# Design review: a minibinder for tyrosine recombinase Tlet_1492

The starting design was a 75-residue helical minibinder set against the Tyr recombinase domain of Tlet_1492 from *Pseudothermotoga lettingae*.

Target: RIPDFLLPSEIQKLLEFSMKNQRDYLMLSLLYFCGLRVSELCNLRVEDLSFSPAFVKITMGKGKKDRIVPLTSKLAEKLENYITSCGKSPEDYLFGSQIKIHPSTVFRIVRKYTMMCGIKKRIHPHTLRHTFATHLLQKGVNIRVVQDLLGHSNLSTTSVYLHVVDQEKFDAIN

Starting design: QNFNLSEEELKNMVIFIKQESNAPEDISYDDASKRYLKFRRTQLLLKKLAHSILGGDDQDDDDSDAKLKKMMKKQ

This is the structural model for those sequences.
Amino acid sequence: RIPDFLLPSEIQKLLEFSMKNQRDYLMLSLLYFCGLRVSELCNLRVEDLSFSPAFVKITMGKGKKDRIVPLTSKLAEKLENYITSCGKSPEDYLFGSQIKIHPSTVFRIVRKYTMMCGIKKRIHPHTLRHTFATHLLQKGVNIRVVQDLLGHSNLSTTSVYLHVVDQEKFDAIN
Amino acid sequence: QNFNLSEEELKNMVIFIKQESNAPEDISYDDASKRYLKFRRTQLLLKKLAHSILGGDDQDDDDSDAKLKKMMKKQ
């Protein structure tokens, strides 16, 4: 089965509806613009972020090197503002308090904004990560760059490529 | 040598290289700058994606981004 992805207008709406809640907007933005897994989002600590230069360092699985995902200056600024407003220290979780935010909360937040936007598709946090990959490929980004950003070890390059090809066939008919 | 990075960009390159776990401890300037410019090129791609989703235009580039774009085109 081909995984669902959001159209640019759908992800735009999702992000715009979340902007009134600083935490929710940043969670959705990291899932989409950085292609994070839910576990990676939940495990992020403040010290994993750099603001000049702007990036997030993602701890990879056992025996693998960490990956670095660039941040835009605007997203980095919003993350820095959030950290400051919450009074967080470098060792604190970016989301959560003494303990990290639970994955079920991330699923609930994605569902909350999907419902608010009237999006009929079944959307999960991994849908945002898949949408990021799909949008980069549709813009002609080299597949190796996309793989590096996502830290792919479990997702087939073939399945992502086939999804982009199927979307192109759909667009050509319509 | 292909890149005359500003003092600010040189500081950022050092910070980036210290965090990149795949970088050799004795990495040369040429190799460090290539890795850093790949990072910056990717950052500019993500900026273009963000513009297409959330709005704004390429005029949101700061001076540092504009200088890097010029340097990378000379490559």
């Amino acid at each position: 089965r081909i995984p669902d992805f959001l159209l640019p207008s759908e992800i735009q709406k999702l992000l715009e509806f979340s902007m009134k809640n600083q935490r929710d907007y940043l969670m959705l933005s990291l899932l989409y613009f950085c292609g994070l897994r839910v576990s990676e989002l939940c495990n992020l600590r403040v010290e994993d972020l750099s603001f000049s230069p702007a990036f997030v360092k993602i701890t990879m699985g056992k025996g693998k090197k960490d990956r670095i995902v660039p941040l835009t200056s605007k997203l980095a600024e919003k993350l820095e503002n959030y950290i400051t407003s919450c009074g967080k220290s470098p060792e604190d979780y970016l989301f959560g308090s003494q303990i990290k935010i639970h994955p079920s909360t991330v699923f609930r937040i994605v569902r909350k904004y999907t419902m608010m936007c009237g999006i009929k598709k079944r959307i999960h946090p991994h849908t945002l990560r898949h949408t990021f990959a799909t949008h980069l490929l549709q813009k002609g980004v080299n597949i190796r760059v996309v793989q590096d950003l996502l830290g792919h070890s479990n997702l087939s390059t073939t399945s992502v490529y086939l999804h982009v090809v199927d979307q192109e066939k759909f667009d050509a008919i319509n | 040598q292909n890149f005359n990075l500003s003092e600010e960009e040189l500081k950022n390159m050092v910070i980036f290289i210290k965090q990149e776990s795949n970088a050799p401890e004795d990495i040369s300037y040429d190799d460090a700058s290539k890795r850093y410019l790949k990072f910056r090129r990717t950052q500019l791609l993500l900026k273009k994606l963000a513009h297409s989703i959330l709005g704004g235009d390429d005029q949101d580039d700061d001076d540092s981004d504009a200088k890097l774009k010029k340097m990378m085109k000379k490559q």

Binder helix 1 lay against the target's loop and strands around Pro53, Phe55 and Ile68. Helix 2 followed a mostly hydrophobic surface from target Pro70 past Phe132 to Tyr32 and Phe33. All structures and binding effects here were computed, not measured in a laboratory. Each variant was built on the baseline, the best design up to that point.

## N22D+A50E+D57S

Binder Asn22 touched target Lys65, Ala50 met target Phe33, and Asp57 had no steady partner. Predicted binding was about equivalent to the baseline, which stayed. Asp22 formed a salt bridge with target Lys65 and Glu50 reached target Thr72 and Lys74, without evident net benefit.

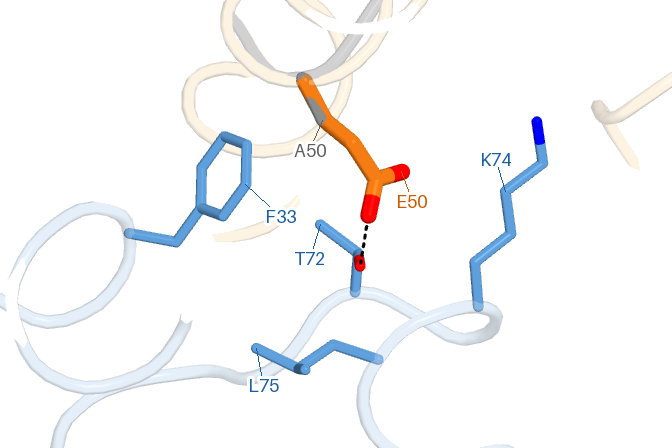
A50E is shown beside target Phe33, Thr72 and Lys74, with the old side chain gray, the new one orange and target residues blue. Dashes in these pictures mark polar contacts in a single prediction; the discussion ignores those that don't recur across predictions.

## N12L+I15V+F16V+S21D

Binder Asn12, Ile15 and Phe16 covered target Pro53 and Ile68, while Asn12 and Ser21 hydrogen-bonded to target Ser52 and Asp66, respectively. The variant was predicted to attach less firmly and was dropped. Leu12 lost the hydrogen bond, Val16 left target Ile68, and Asp21 put negative charge near target Asp66. Any of these could have contributed.

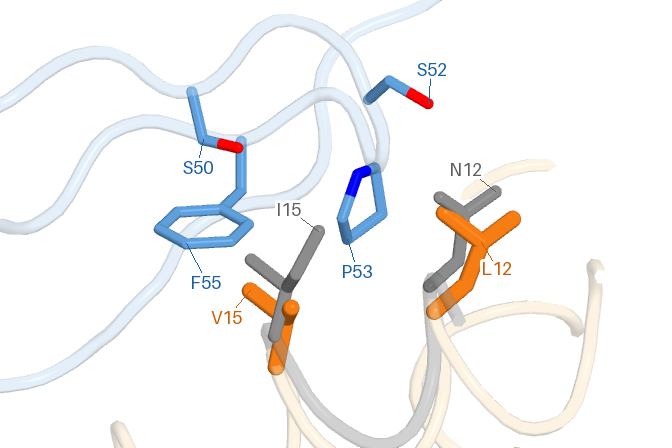
N12L+I15V is shown with target Ser52, Pro53 and Phe55.

## Q19N+L46F+D63E

Binder Gln19 contacted target Phe55 and Lys57, Leu46 rested on target Pro70 and Phe132, and Asp63 had no steady contact. The modelled hold was essentially unchanged, so the baseline stood. Phe46 reached more hydrophobic surface, perhaps offset by binder Leu49 losing target Phe33 and Leu136.

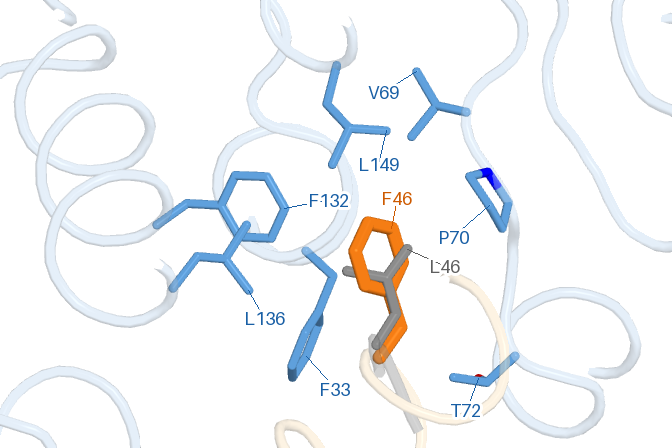
L46F is shown with target Val69, Pro70, Phe132 and Leu136.

## F39V+Q43T+L46I+L54Y

Binder Phe39 spanned target Pro53, Phe55, Ile68 and Pro70, and Gln43 hydrogen-bonded to the backbone of target Leu71. Leu46 touched target Pro70 and Phe132, and Leu54 target Leu15 and Phe33. The predicted result was a large loss, and the variant was discarded. Val39 only grazed the target, Thr43 lost the hydrogen bond, Ile46 kept only target Phe132, and Tyr54 bonded to target Tyr25 instead. Helix 2 probably lost too much packing.

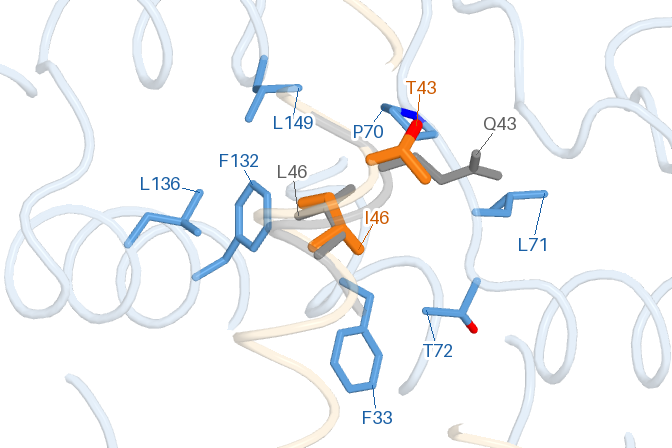
Q43T+L46I is shown with target Pro70, Leu71 and Phe132.

## I15S+N22P+I53L+L54F

Binder Ile15 and Asn22 touched target Pro53 and Lys65, respectively. Ile53 nestled among target Pro8, Ile11, Gln12, Tyr32 and Phe33, with binder Leu54 alongside. These mutations were expected to weaken binding greatly and were not kept. Ser15 traded packing for a hydrogen bond, Pro22 lost contact, and Phe54 shifted from target Phe33 toward Met19. Leu53 kept most neighbours, so the damage may have arisen elsewhere.

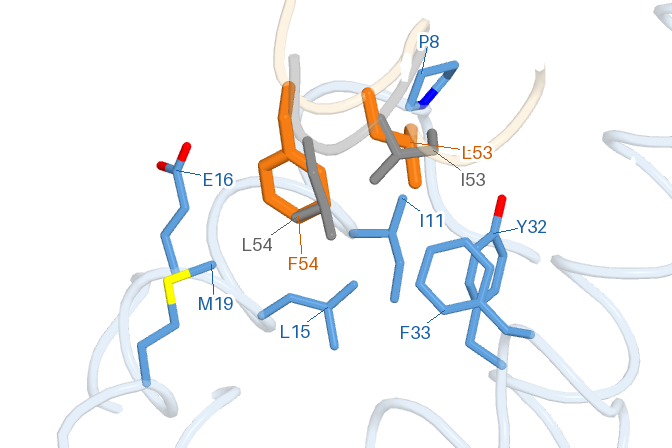
I53L+L54F is shown with target Ile11, Leu15, Met19 and Phe33.

## Q19N+E20S+A50E

Binder Gln19 met target Phe55 and Lys57, Glu20 grazed target Ile68, and Ala50 touched target Phe33. Predicted binding was slightly stronger, making this the baseline. Asn19 kept its packing and backbone hydrogen bond, while Glu50 added a hydrogen bond to target Thr72 and contact with target Lys74. Glutamate plausibly suited that polar edge, although no mutation was isolated.

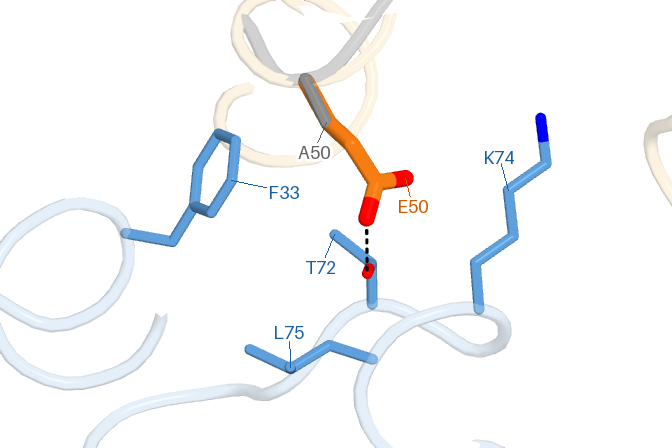
A50E is shown with target Phe33, Thr72 and Lys74.

## S21N+E50V+S52Y+L54A

Binder Ser21 and Ser52 only brushed the target, Glu50 bonded to target Thr72, and Leu54 covered target Leu15 and Phe33. The variant was predicted to attach about as firmly and was not adopted. Asn21 bonded to target Lys57 and Asp66, and Tyr52 lay against target Pro8, His135 and Lys139, possibly balancing losses at binder positions 50 and 54.

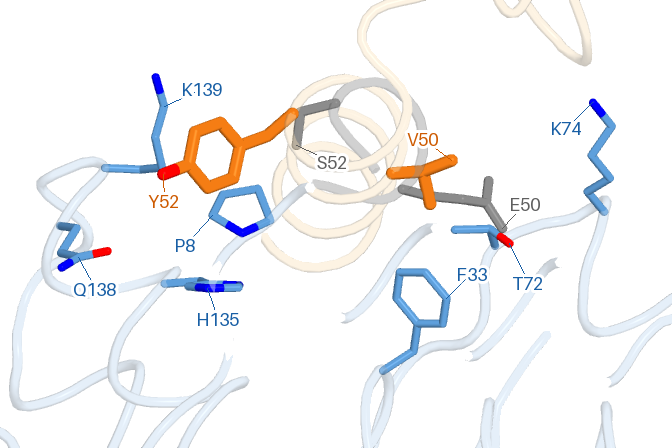
E50V+S52Y is shown with target Pro8, Phe33, His135 and Lys139.

## N22D+R41Q+L45D+D57S

Binder Asn22 touched target Lys65 and Leu45 touched target Val141, while Arg41 and Asp57 lacked steady partners. The modelled hold tightened slightly, and all four mutations were carried forward. Asp22 and Asp45 kept the same neighbours, so contacts did not explain the gain.

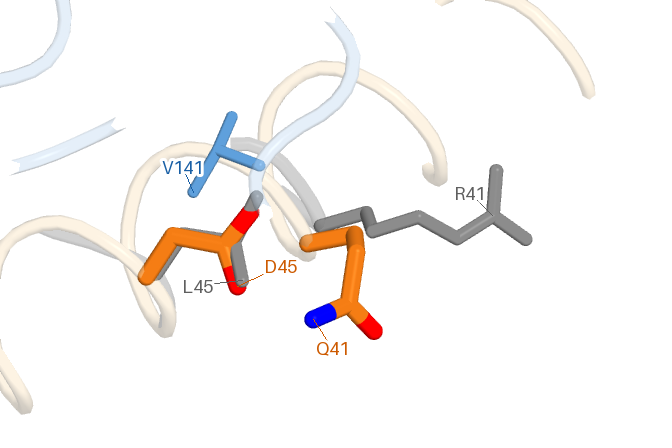
R41Q+L45D is shown with target Val141.

## E8K+L10Q+V14G+K73R

None of these binder residues steadily touched the target. The computed result was near parity with the baseline, which remained. The replacements made no steady contacts either, consistent with little effect.

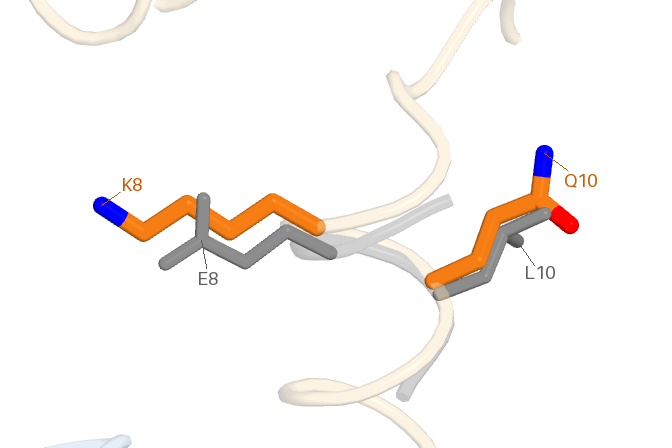
E8K+L10Q is shown with no target residue near enough to draw.

## F3Y+E8K+D58Q+D61L

Of these binder residues, only Asp61 reached the target, brushing its Ser73. The set was predicted to strengthen binding and became the baseline. Lys8 grazed target Ser52 and the others made no steady contact, leaving the improvement unexplained.

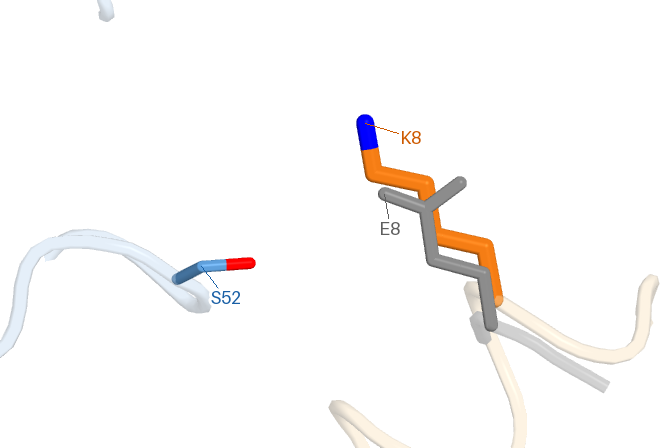
E8K is shown with target Ser52.

## S21R+F39M+K48Q

Binder Ser21 skimmed target Lys65 and Asp66, Phe39 covered the patch around target Phe55, and Lys48 grazed target Lys139. Predicted binding was roughly equivalent, so the baseline stood. Met39 retained only target Pro70, but a salt bridge from binder Arg21 to target Asp66 may have compensated.

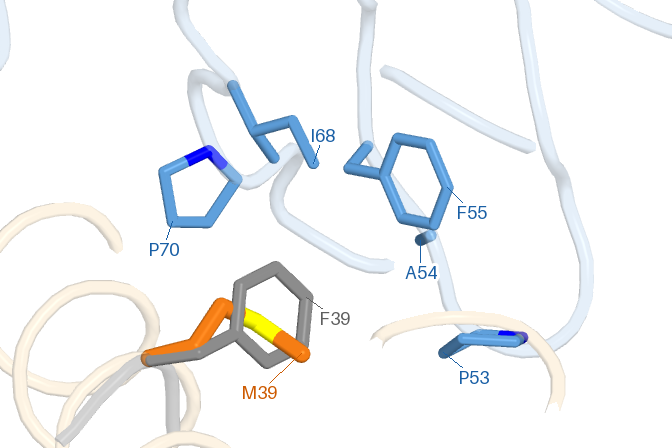
F39M is shown with target Pro53, Phe55, Ile68 and Pro70.

## D45I+L46Y+E50Y

Binder Asp45 touched target Val141, Leu46 sat against target Pro70, Phe132 and Leu136, and Glu50 bonded to target Thr72. The variant was expected to attach less firmly and was dropped. Tyr46 made broader contact, but Tyr50 lost the hydrogen bond. That loss, or placing the Tyr46 hydroxyl among nonpolar residues, may have been costly.

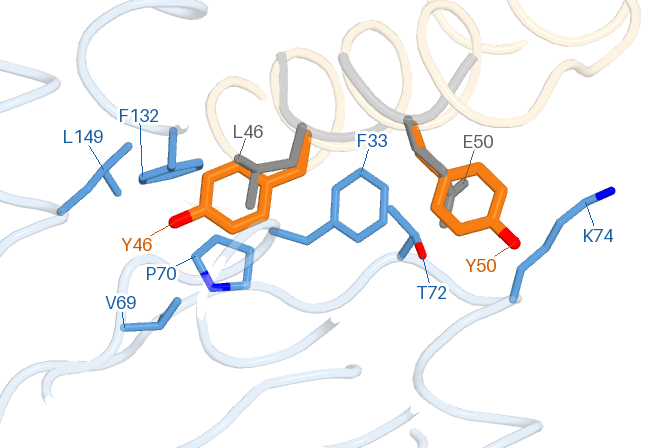
L46Y+E50Y is shown with target Phe33, Pro70, Thr72 and Phe132.

## N19L+L46F+K47L

Binder Asn19 met target Phe55 and Lys57, Leu46 occupied the patch at target Phe132, and Lys47 brushed target Thr72. The modelled hold loosened, and the baseline was retained. Leu19 and Leu47 kept the same partners, while Phe46 added target Val69 and Leu149. The contacts offered no clear cause.

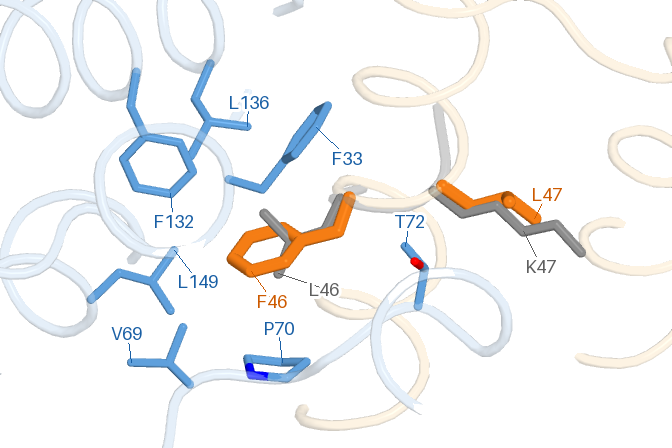
L46F+K47L is shown with target Val69, Thr72, Phe132 and Leu149.

## N12L+Q43I+S52W+I53S

Binder Asn12 and Gln43 hydrogen-bonded to target Ser52 and Leu71, respectively. Binder Ser52 grazed target Lys139, and Ile53 filled the site beside target Tyr32. The computed result was a large loss, and the variant was discarded. Both hydrogen bonds vanished and small, polar Ser53 scarcely reached its hydrophobic neighbours, probably outweighing new Trp52 contacts around target His135.

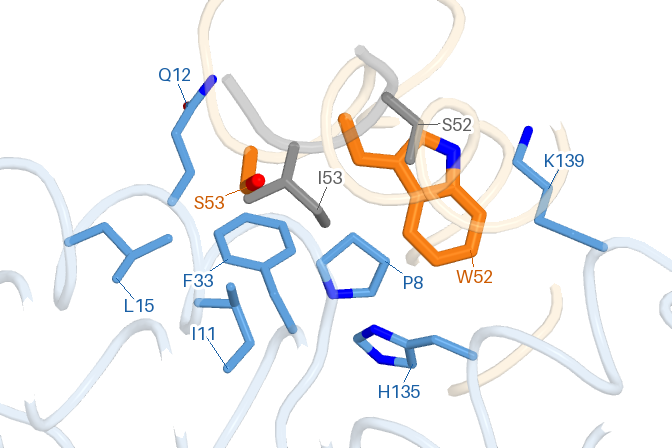
S52W+I53S is shown with target Pro8, Ile11, Phe33 and His135.

## Q43K+K47Y+G55Y

Binder Gln43 bonded to target Leu71, Lys47 skimmed target Thr72, and the Gly55 backbone bonded to target Lys74. These mutations were predicted to weaken binding and were not kept. Tyr55 still engaged target Lys74, but Lys43 lost its hydrogen bond to the target backbone, a plausible contributor.

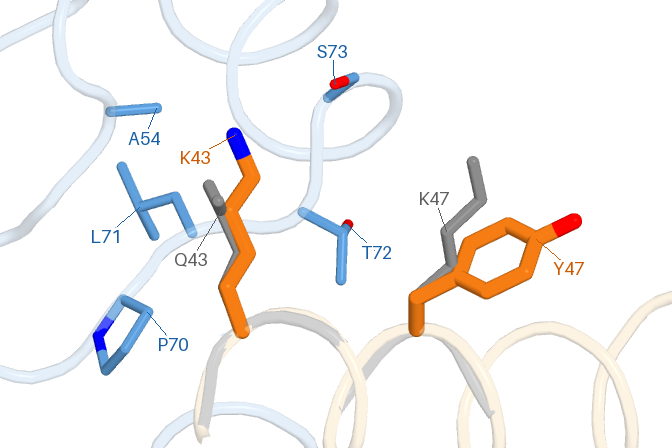
Q43K+K47Y is shown with target Pro70, Leu71 and Thr72.

## The final design and what the target wants

The best design carried Q19N+E20S+A50E, N22D+R41Q+L45D+D57S and F3Y+E8K+D58Q+D61L. It was predicted to bind far better than the start, with a confidently modelled interface.

Final design: QNYNLSEKELKNMVIFIKNSSDAPEDISYDDASKRYLKFRQTQLDLKKLEHSILGGSQQDLDDSDAKLKKMMKKQ

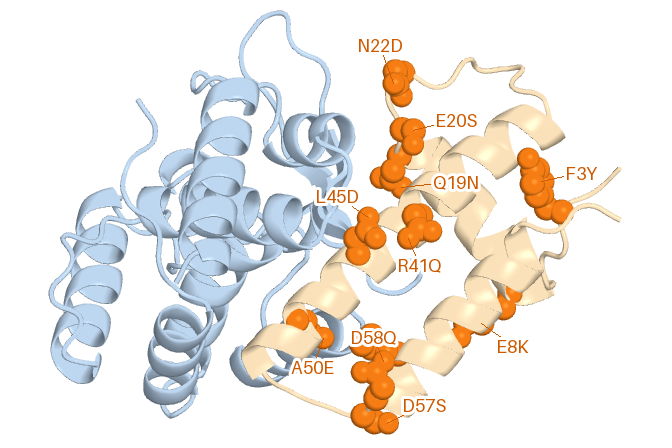
The final complex is shown with the target pale blue, the binder pale orange and mutated side chains as orange spheres.

The predictions favored a hydrophobic face on binder helix 2: Phe39 and Leu46 around target Pro70, and Leu49, Ile53 and Leu54 around target Phe33. Binder Ile15, Phe16 and Asn19 covered the target's loop and strands. Hydrogen-bonding side chains bordered this core, with binder Asn12 reaching target Ser52, Gln43 the backbone of target Leu71, and Glu50 target Thr72.

Every variant replacing binder Asn12 or Gln43 had weaker predicted binding, as did those with a small residue at 39 or 53 or an aromatic at 54. Aromatics at 46 added contacts but never appeared in an improved variant. Because mutations always came in groups, these are changes to be wary of rather than established individual causes.